Biochemist: This site on a DUF4440 domain-containing protein from Thermomonosporaceae mixes greasy and aromatic side chains with many charged ones. How does a nanobody cover the former without leaving the latter short of partners?

Target: MNPDSFDIYRLLPFSRDDFAAAADLAQRFTAAYGTYRFDEDPKVYVDRLGGMVTEELRAELARGASAPGLLDERRQEQVVAAGTATLDRIRDVENNSVIFLVTGQQRVTRSGEEAQERRQYAVTVSRDGGSWRVYAFEPADVGQAGDTG

Starting nanobody: QVQLVESGGGLVQTGDSLRLSCAASGRTFEDFIMGWFRQAPGKERELVAAIIMSIGRTYYADFAKGRFTISRDNAKNMLYLRMSSLKPEDTAVYYCAAVYPGFFFGRADDYKYWGQGTQVTVSS

Computed backbone of the complex, before any changes:
């Protein structure tokens, strides 16, 4: 194979522009997922993510974000969290999906004290109707999700 | 207000199976992510498996995949870990843990509520 004529995108199910859009989505989702405030309506948080995710993942996020115990804890501690994301690499490419490894960072204030944390995630984006959607989001170091119903 | 109590540990032999249980009380646990952690002597606690209680989606550490199964019964507020093909390196104290969904849930420091642990010892 002549290296000067080699085009890896001819061997992949997605174009360069497709990968760029998927990568951008994975980063934006990761940052948005880690961004919330104690005084924010959970519906506003879910709406910010809703255009980025599949319907199933949206329902999961809505349920989690609306948990009364979570809301009580965040209000008591006056939690403010701001997330950012850095794309690391591709873990896997399939016919309709890509798994990105993304480093999520979060600056969190709890009861007036700031902390930062950085963690790598596996973000699965899938193609549906010509658009990318986040299908799954999990810590990179816990392996792949098991079979679920 | 939240209590987690593990049971089912014991002494078993290489190749055996064992089922751990975690009884949860004090709150409705359907809203939690729950996990099993283990701590071998001289090591840090490490995630074995986690489950989103409301929908049943599961996550496994690499060493657990194919051998261990996490499951739940929301009606009884119970979490389970079925362990098969046990090896001496699985010897550890096993802990049940819980946290509301948030940005991170893969490490012990991400969990807020903990049980006291149950010892599993796998002999050669």
């Amino acid at each position: 194979m002549n290296p000067d004529s080699f085009d890896i995108y001819r061997l992949l199910p997605f174009s360069r522009d497709d990968f760029a859009a998927a990568a951008d989505l994975a980063q934006r989702f990761t940052a948005a997922y880690g961004t919330y405030r104690f005084d924010e309506d959970p519906k506003v948080y879910v709406d910010r993510l809703g255009g980025m995710v599949t319907e199933e993942l949206r329902a999961e996020l809505a349920r989690g974000a609306s948990a009364p115990g979570l809301l009580d804890e965040r209000r008591q501690e006056q939690v403010v969290a701001a997330g950012t994301a850095t794309l690391d690499r591709i873990r896997d490419v399939e016919n309709n999906s890509v798994i990105f490894l993304v480093t999520g960072q979060q600056r969190v204030t709890r009861s007036g004290e700031e902390a930062q944390e950085r963690r790598q995630y596996a973000v699965t984006v899938s193609r549906d109707g010509g658009s990318w959607r986040v299908y799954a989001f999990e810590p990179a170091d816990v392996g792949q999700a098991g079979d679920t119903g | 207000q939240v209590q987690l109590v593990e049971s089912g540990g014991g002494l078993v032999q290489t190749g055996d199976s064992l089922r751990l249980s975690c009884a949860a009380s004090g709150r409705t646990f359907e809203d939690f992510i729950m996990g099993w952690f283990r701590q071998a002597p001289g090591k840090e606690r490490e995630l074995v498996a986690a489950i989103i209680m409301s929908i049943g989606r599961t996550y496994y550490a690499d060493f657990a995949k194919g051998r261990f199964t996490i499951s739940r019964d929301n009606a009884k507020n119970m979490l389970y870990l079925r362990m098969s093909s046990l090896k001496p390196e699985d010897t550890a104290v096993y802990y049940c843990a819980a946290v509301y969904p948030g940005f991170f849930f893969g490490r012990a420091d991400d969990y807020k509520y903990w049980g006291q642990g149950t010892q599993v010892t796998v002999s050669s």

Structural biologist: We can compare swaps against the incumbent, the best design so far. Every structure and binding verdict here comes from computation, with nothing measured. Numbering runs sequentially along each chain, without an antibody scheme.

Biochemist: What comes of G to L at position 102, in CDR3?

Structural biologist: It is expected to reduce affinity. The glycine's backbone hydrogen-bonds to target Y33. Leucine trades that for contact with target L70, while binder F103 loses target G34, G104 and Q106. The added bulk may unsettle its neighbor.

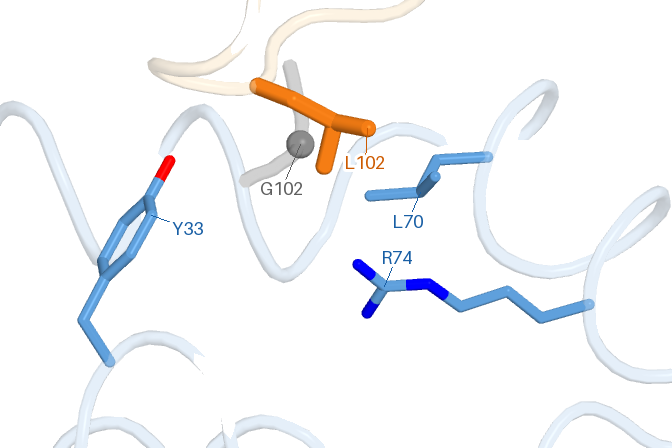
G to L at position 102 near target Y33, L70 and R74, with the old side chain gray, the new one orange and target residues blue. These views use one predicted model apiece and draw its polar contacts as dashes; the text goes by what most predictions agree on, which may be fewer bonds.

Biochemist: And F to P at position 104, in the same loop?

Structural biologist: That is expected to reduce affinity sharply. Phenylalanine lies against target E117, R119 and Y121, but proline keeps only R119, and contacts with target R63 and A67 vanish elsewhere. Proline restricts the backbone, which may distort the loop.

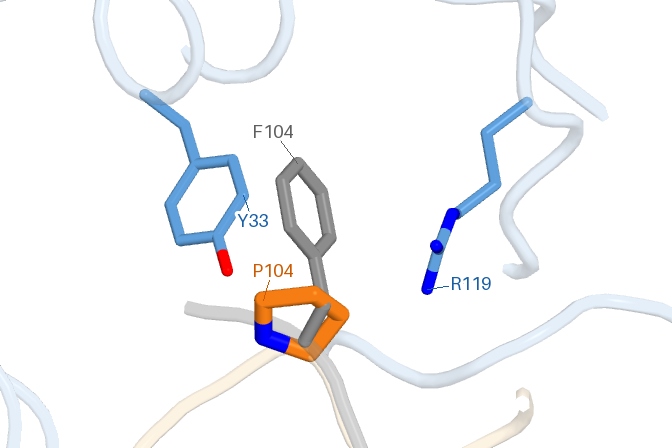
F to P at position 104 near target Y33 and R119, with the old binder overlaid on the new pose.

Biochemist: What about Y to N at position 113, at the end of CDR3?

Structural biologist: We expect a large reduction in affinity. Tyrosine hydrogen-bonds to target E73, whereas asparagine, probably too short, finds no stable partner. Binder Y100 also loses E73.

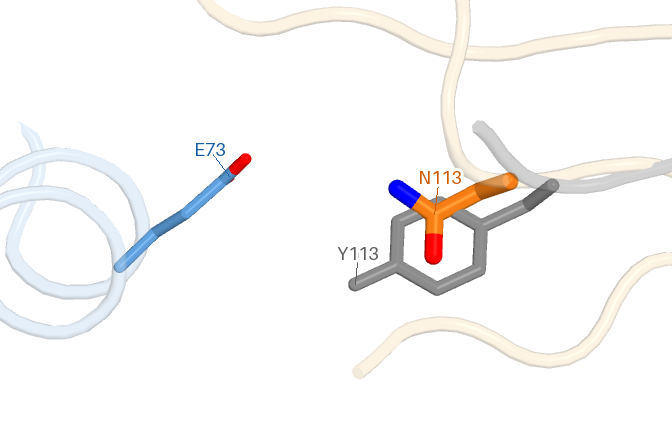
Y to N at position 113, shown with target E73.

Biochemist: How does F to H at position 103, in CDR3, fare?

Structural biologist: Affinity is expected to fall. Phenylalanine nestles among target Y33, G34, G104, Q106 and Y121, with a backbone hydrogen bond to Y121. Histidine only grazes Y33, so a smaller, more polar ring seems a poor substitute.

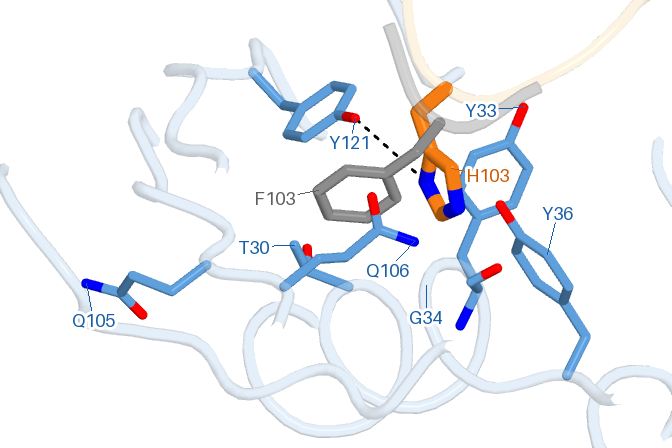
F to H at position 103 among target Y33, G34, Q106 and Y121.

Biochemist: Suppose we take F to I at position 104.

Structural biologist: This swap is expected to enhance affinity, and the design becomes the incumbent. Isoleucine meets target Y33 in place of E117, R119 and Y121, and the pose shifts. Binder F103 now sits among target Y33, L57, E60, L61 and F137, its backbone hydrogen-bonded to Y33, and binder Y100 hydrogen-bonds to target E73. Some helix contacts go, but the greasier home for F103 plausibly outweighs them.

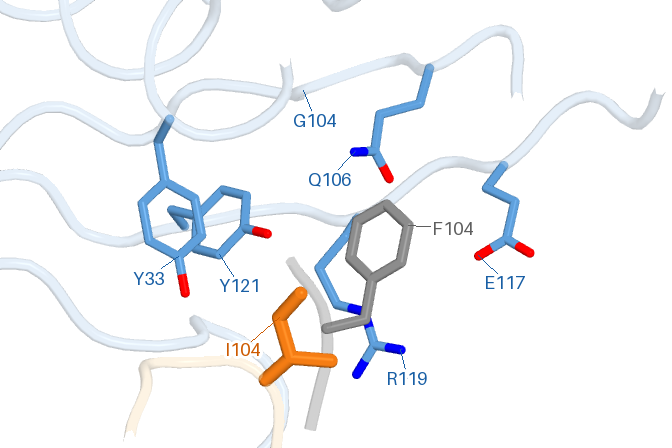
F to I at position 104 near target Y33, E117, R119 and Y121.

Biochemist: What about F to V at position 103 with G to Y at position 106, both in CDR3?

Structural biologist: Together they are expected to reduce affinity greatly, and no reliable pose emerges. Valine removes the ring from that hydrophobic pocket, while tyrosine adds bulk where glycine skims target R119, D141 and V142. Either could be responsible.

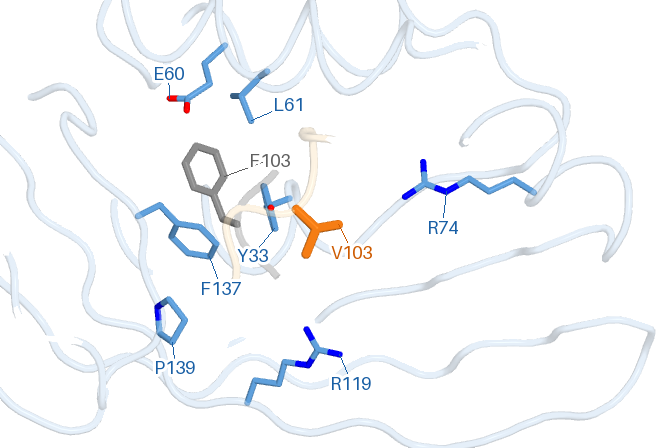
F to V at position 103, with target Y33, E60, L61 and F137 among the residues drawn.

Biochemist: In CDR2, how about G to N at position 56 with Y to M at position 59?

Structural biologist: A steep drop in affinity is expected, and again the pose is uncertain. The glycine hardly reaches target T148 and G149, while the tyrosine rests on target E138, V142 and A145. Losing that ring may matter, but the pair cannot be separated.

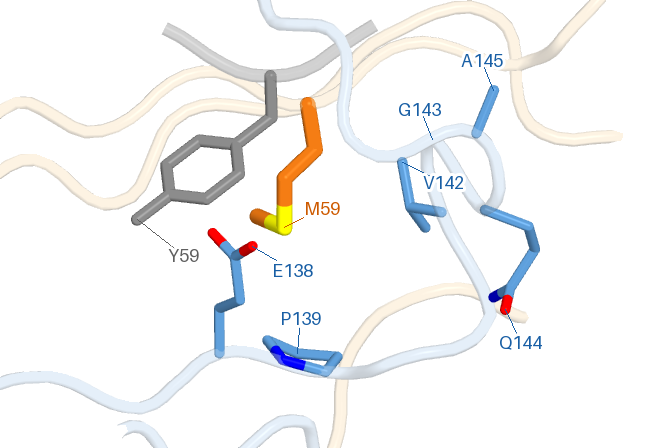
Y to M at position 59 beside target E138, V142 and A145.

Biochemist: Does G to L at position 102 behave differently with I104 present?

Structural biologist: Here it is expected to reduce affinity severely. Glycine only brushes target Y33, whereas leucine makes a backbone hydrogen bond to it and contacts target L70. However, binder Y100 loses its bond to target E73, and binder I104 comes off Y33. The local gain seems to cost the neighbors more.

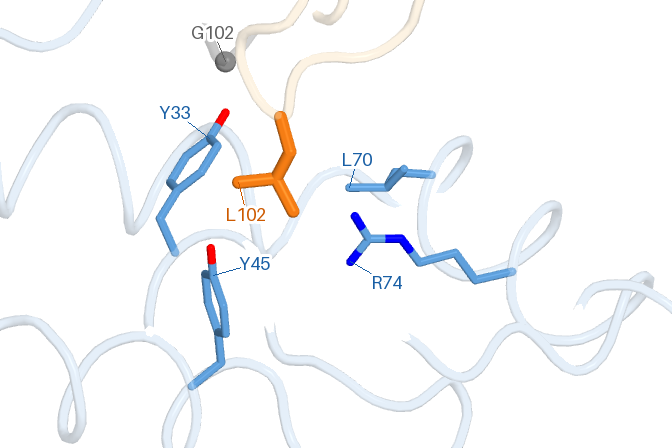
G to L at position 102 with target Y33, Y45, L70 and R74.

Biochemist: And G to F at position 106, by itself?

Structural biologist: It is expected to reduce affinity heavily, leaving no dependable pose. As with tyrosine, I infer that a ring is too large for the space beside target R119, D141 and V142.

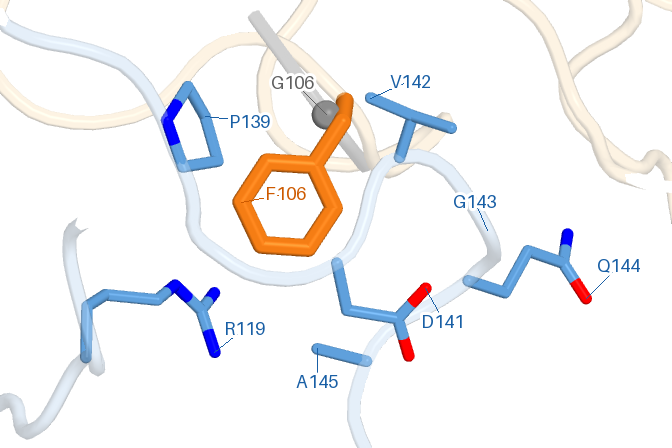
G to F at position 106 near target R119, P139, D141 and V142.

Biochemist: What happens with F to L at position 103 plus R to F at position 107, also in CDR3?

Structural biologist: The pair is expected to reduce affinity. Leucine keeps the pocket contacts but loses the backbone bond to target Y33. Phenylalanine at 107 lies on target R119, Y121 and P139, removing a like-charge encounter with R119 but also a salt bridge to target D141. Binder I104 gains contacts, while binder Y100 loses its bond to target E73. Neither swap can be blamed alone.

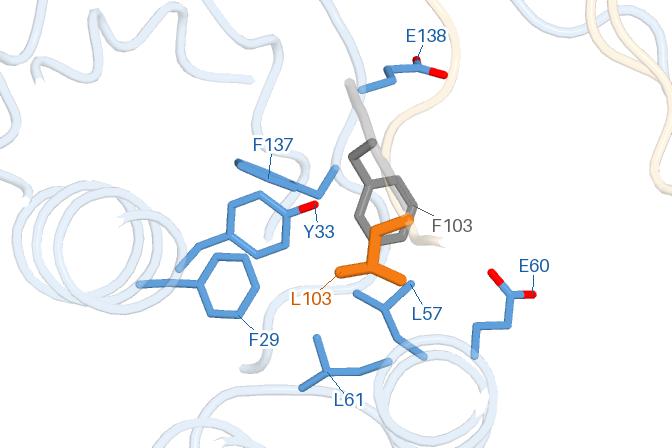
F to L at position 103 among target Y33, L57, E60, L61 and F137.

Biochemist: What does G to S at position 106 do?

Structural biologist: Serine is expected to enhance affinity, and it joins I104 in the incumbent. Where glycine made only glancing contact, serine rests on target P139 and hydrogen-bonds to target D141. Binder R107 also gains a hydrogen bond to the backbone of target R118. A small hydroxyl side chain apparently suits this acidic edge without crowding it.

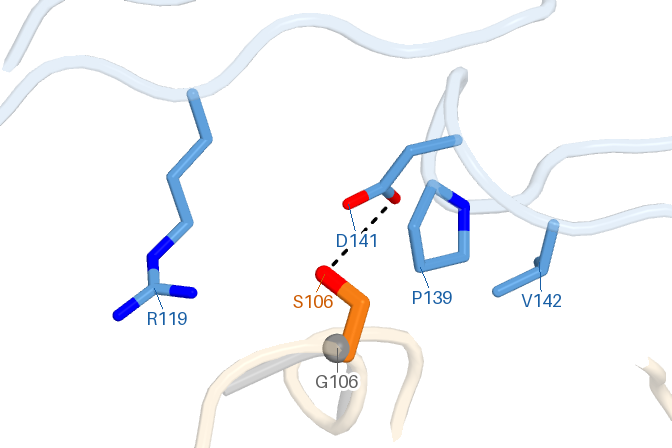
G to S at position 106 beside target R119, P139, D141 and V142.

Biochemist: How about T to A at position 58, in CDR2, with G to I at position 102?

Structural biologist: This design is expected to enhance affinity, so both swaps carry forward. Alanine gives up threonine's hydrogen bond to the backbone of target G146 and only skims target G143 to A145. Isoleucine settles against target G64 and L70, while binder P101 leaves G64. Its branching may fit better than leucine's, but the background differs and neither swap is isolated.

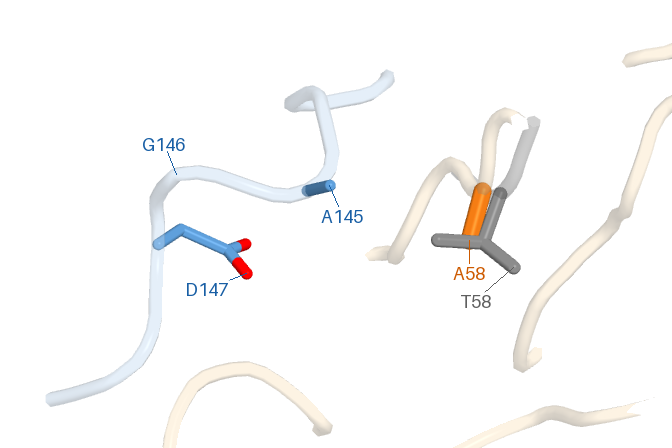
T to A at position 58 near target A145, G146 and D147.

Biochemist: What of I to P at position 104?

Structural biologist: We expect it to reduce affinity substantially. Isoleucine now has only faint contact with target Y33, R119 and Y121, and proline sits against R119. Yet binder F103 loses target L57, E60 and L61, suggesting that position 104 matters through how it presents its neighbor.

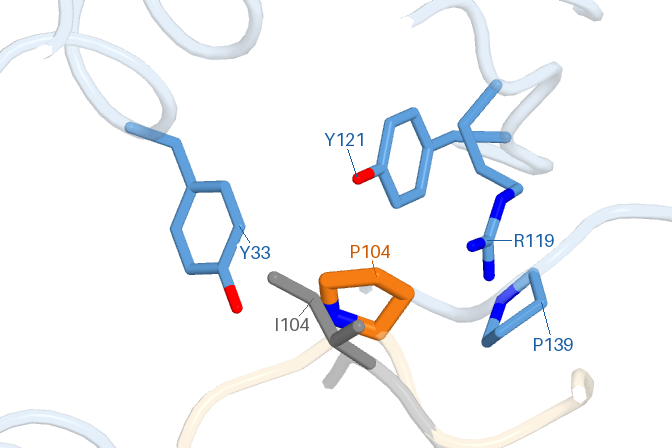
I to P at position 104 with target Y33, R119, Y121 and P139.

Biochemist: And D to F at position 110, in CDR3?

Structural biologist: A major loss of affinity is expected, with no trustworthy pose. Aspartate forms a salt bridge with target R119, and an uncharged ring cannot replace that likely anchor.

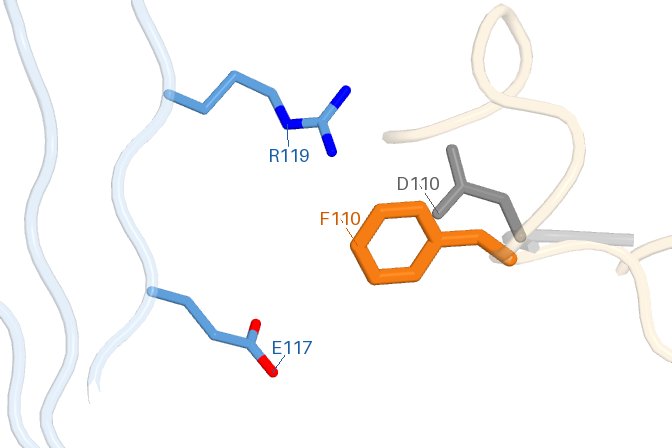
D to F at position 110 near target E117 and R119.

Biochemist: How does R to G at position 107 turn out?

Structural biologist: It is expected to reduce affinity markedly, and the pose cannot be placed with confidence. The arginine lies against target R119 despite their like charges. Its packing or its support of the loop may outweigh the repulsion, though the contacts don't settle this.

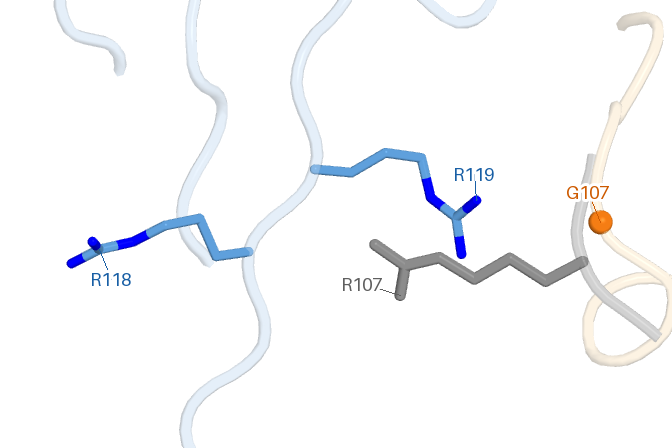
R to G at position 107 beside target R118 and R119.

Biochemist: What about F to I at position 103?

Structural biologist: That is expected to reduce affinity by a wide margin. Isoleucine only grazes target Y33, L61 and F137, and the backbone bond to Y33 goes. The pose shifts, bringing binder K112 and Y113 new contacts on a target helix but loosening the hold on target E138, P139 and G143. The pocket seems to need the broad ring.

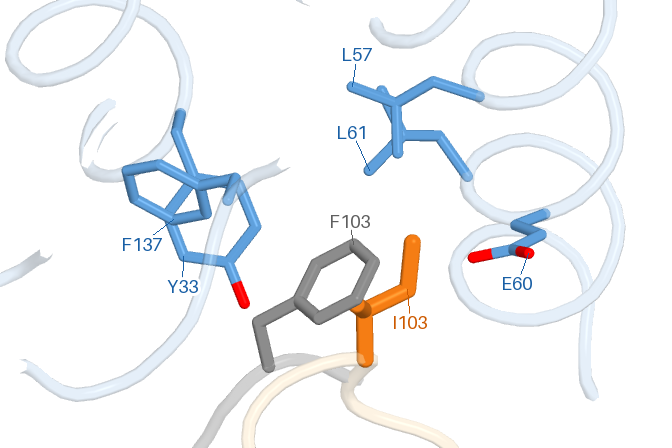
F to I at position 103 among target Y33, L57, E60, L61 and F137.

Biochemist: Which design comes out best overall?

Structural biologist: The one carrying A58, I102, I104 and S106. It is expected to enhance affinity greatly over the start, and its predicted interface is confident.

Final nanobody: QVQLVESGGGLVQTGDSLRLSCAASGRTFEDFIMGWFRQAPGKERELVAAIIMSIGRAYYADFAKGRFTISRDNAKNMLYLRMSSLKPEDTAVYYCAAVYPIFIFSRADDYKYWGQGTQVTVSS

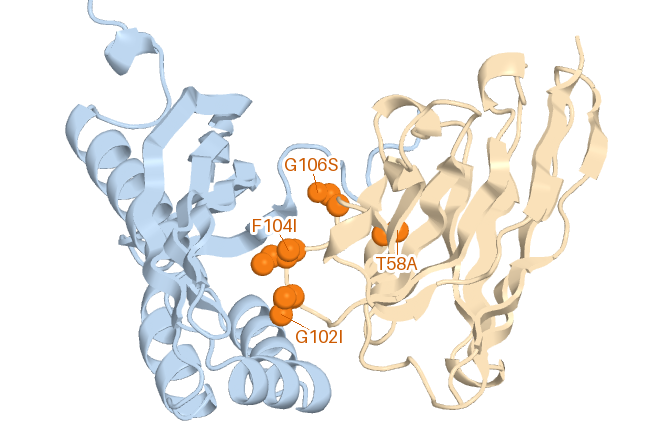
The whole final complex, with the target pale blue, the binder pale orange and side chains that differ from the start as orange spheres.

Biochemist: So what does this target want from a binder?

Structural biologist: The predictions favor phenylalanine at binder position 103, in the pocket of target Y33, L57, L61 and F137. Around it they favor isoleucine at 104, a small hydrogen-bonding serine at 106 facing target D141 and, less certainly, isoleucine at 102 against target L70. They keep binder D110 and R107 at target R119, and tyrosine at 113, though it has no steady final contact. Binder Y59 and F105 cover target V142, while binder R57 and K112 pair with target E60 and E73. They disfavor leucine at 102, smaller side chains at 103, proline at 104, rings at 106, and removing the charge at 107 or 110.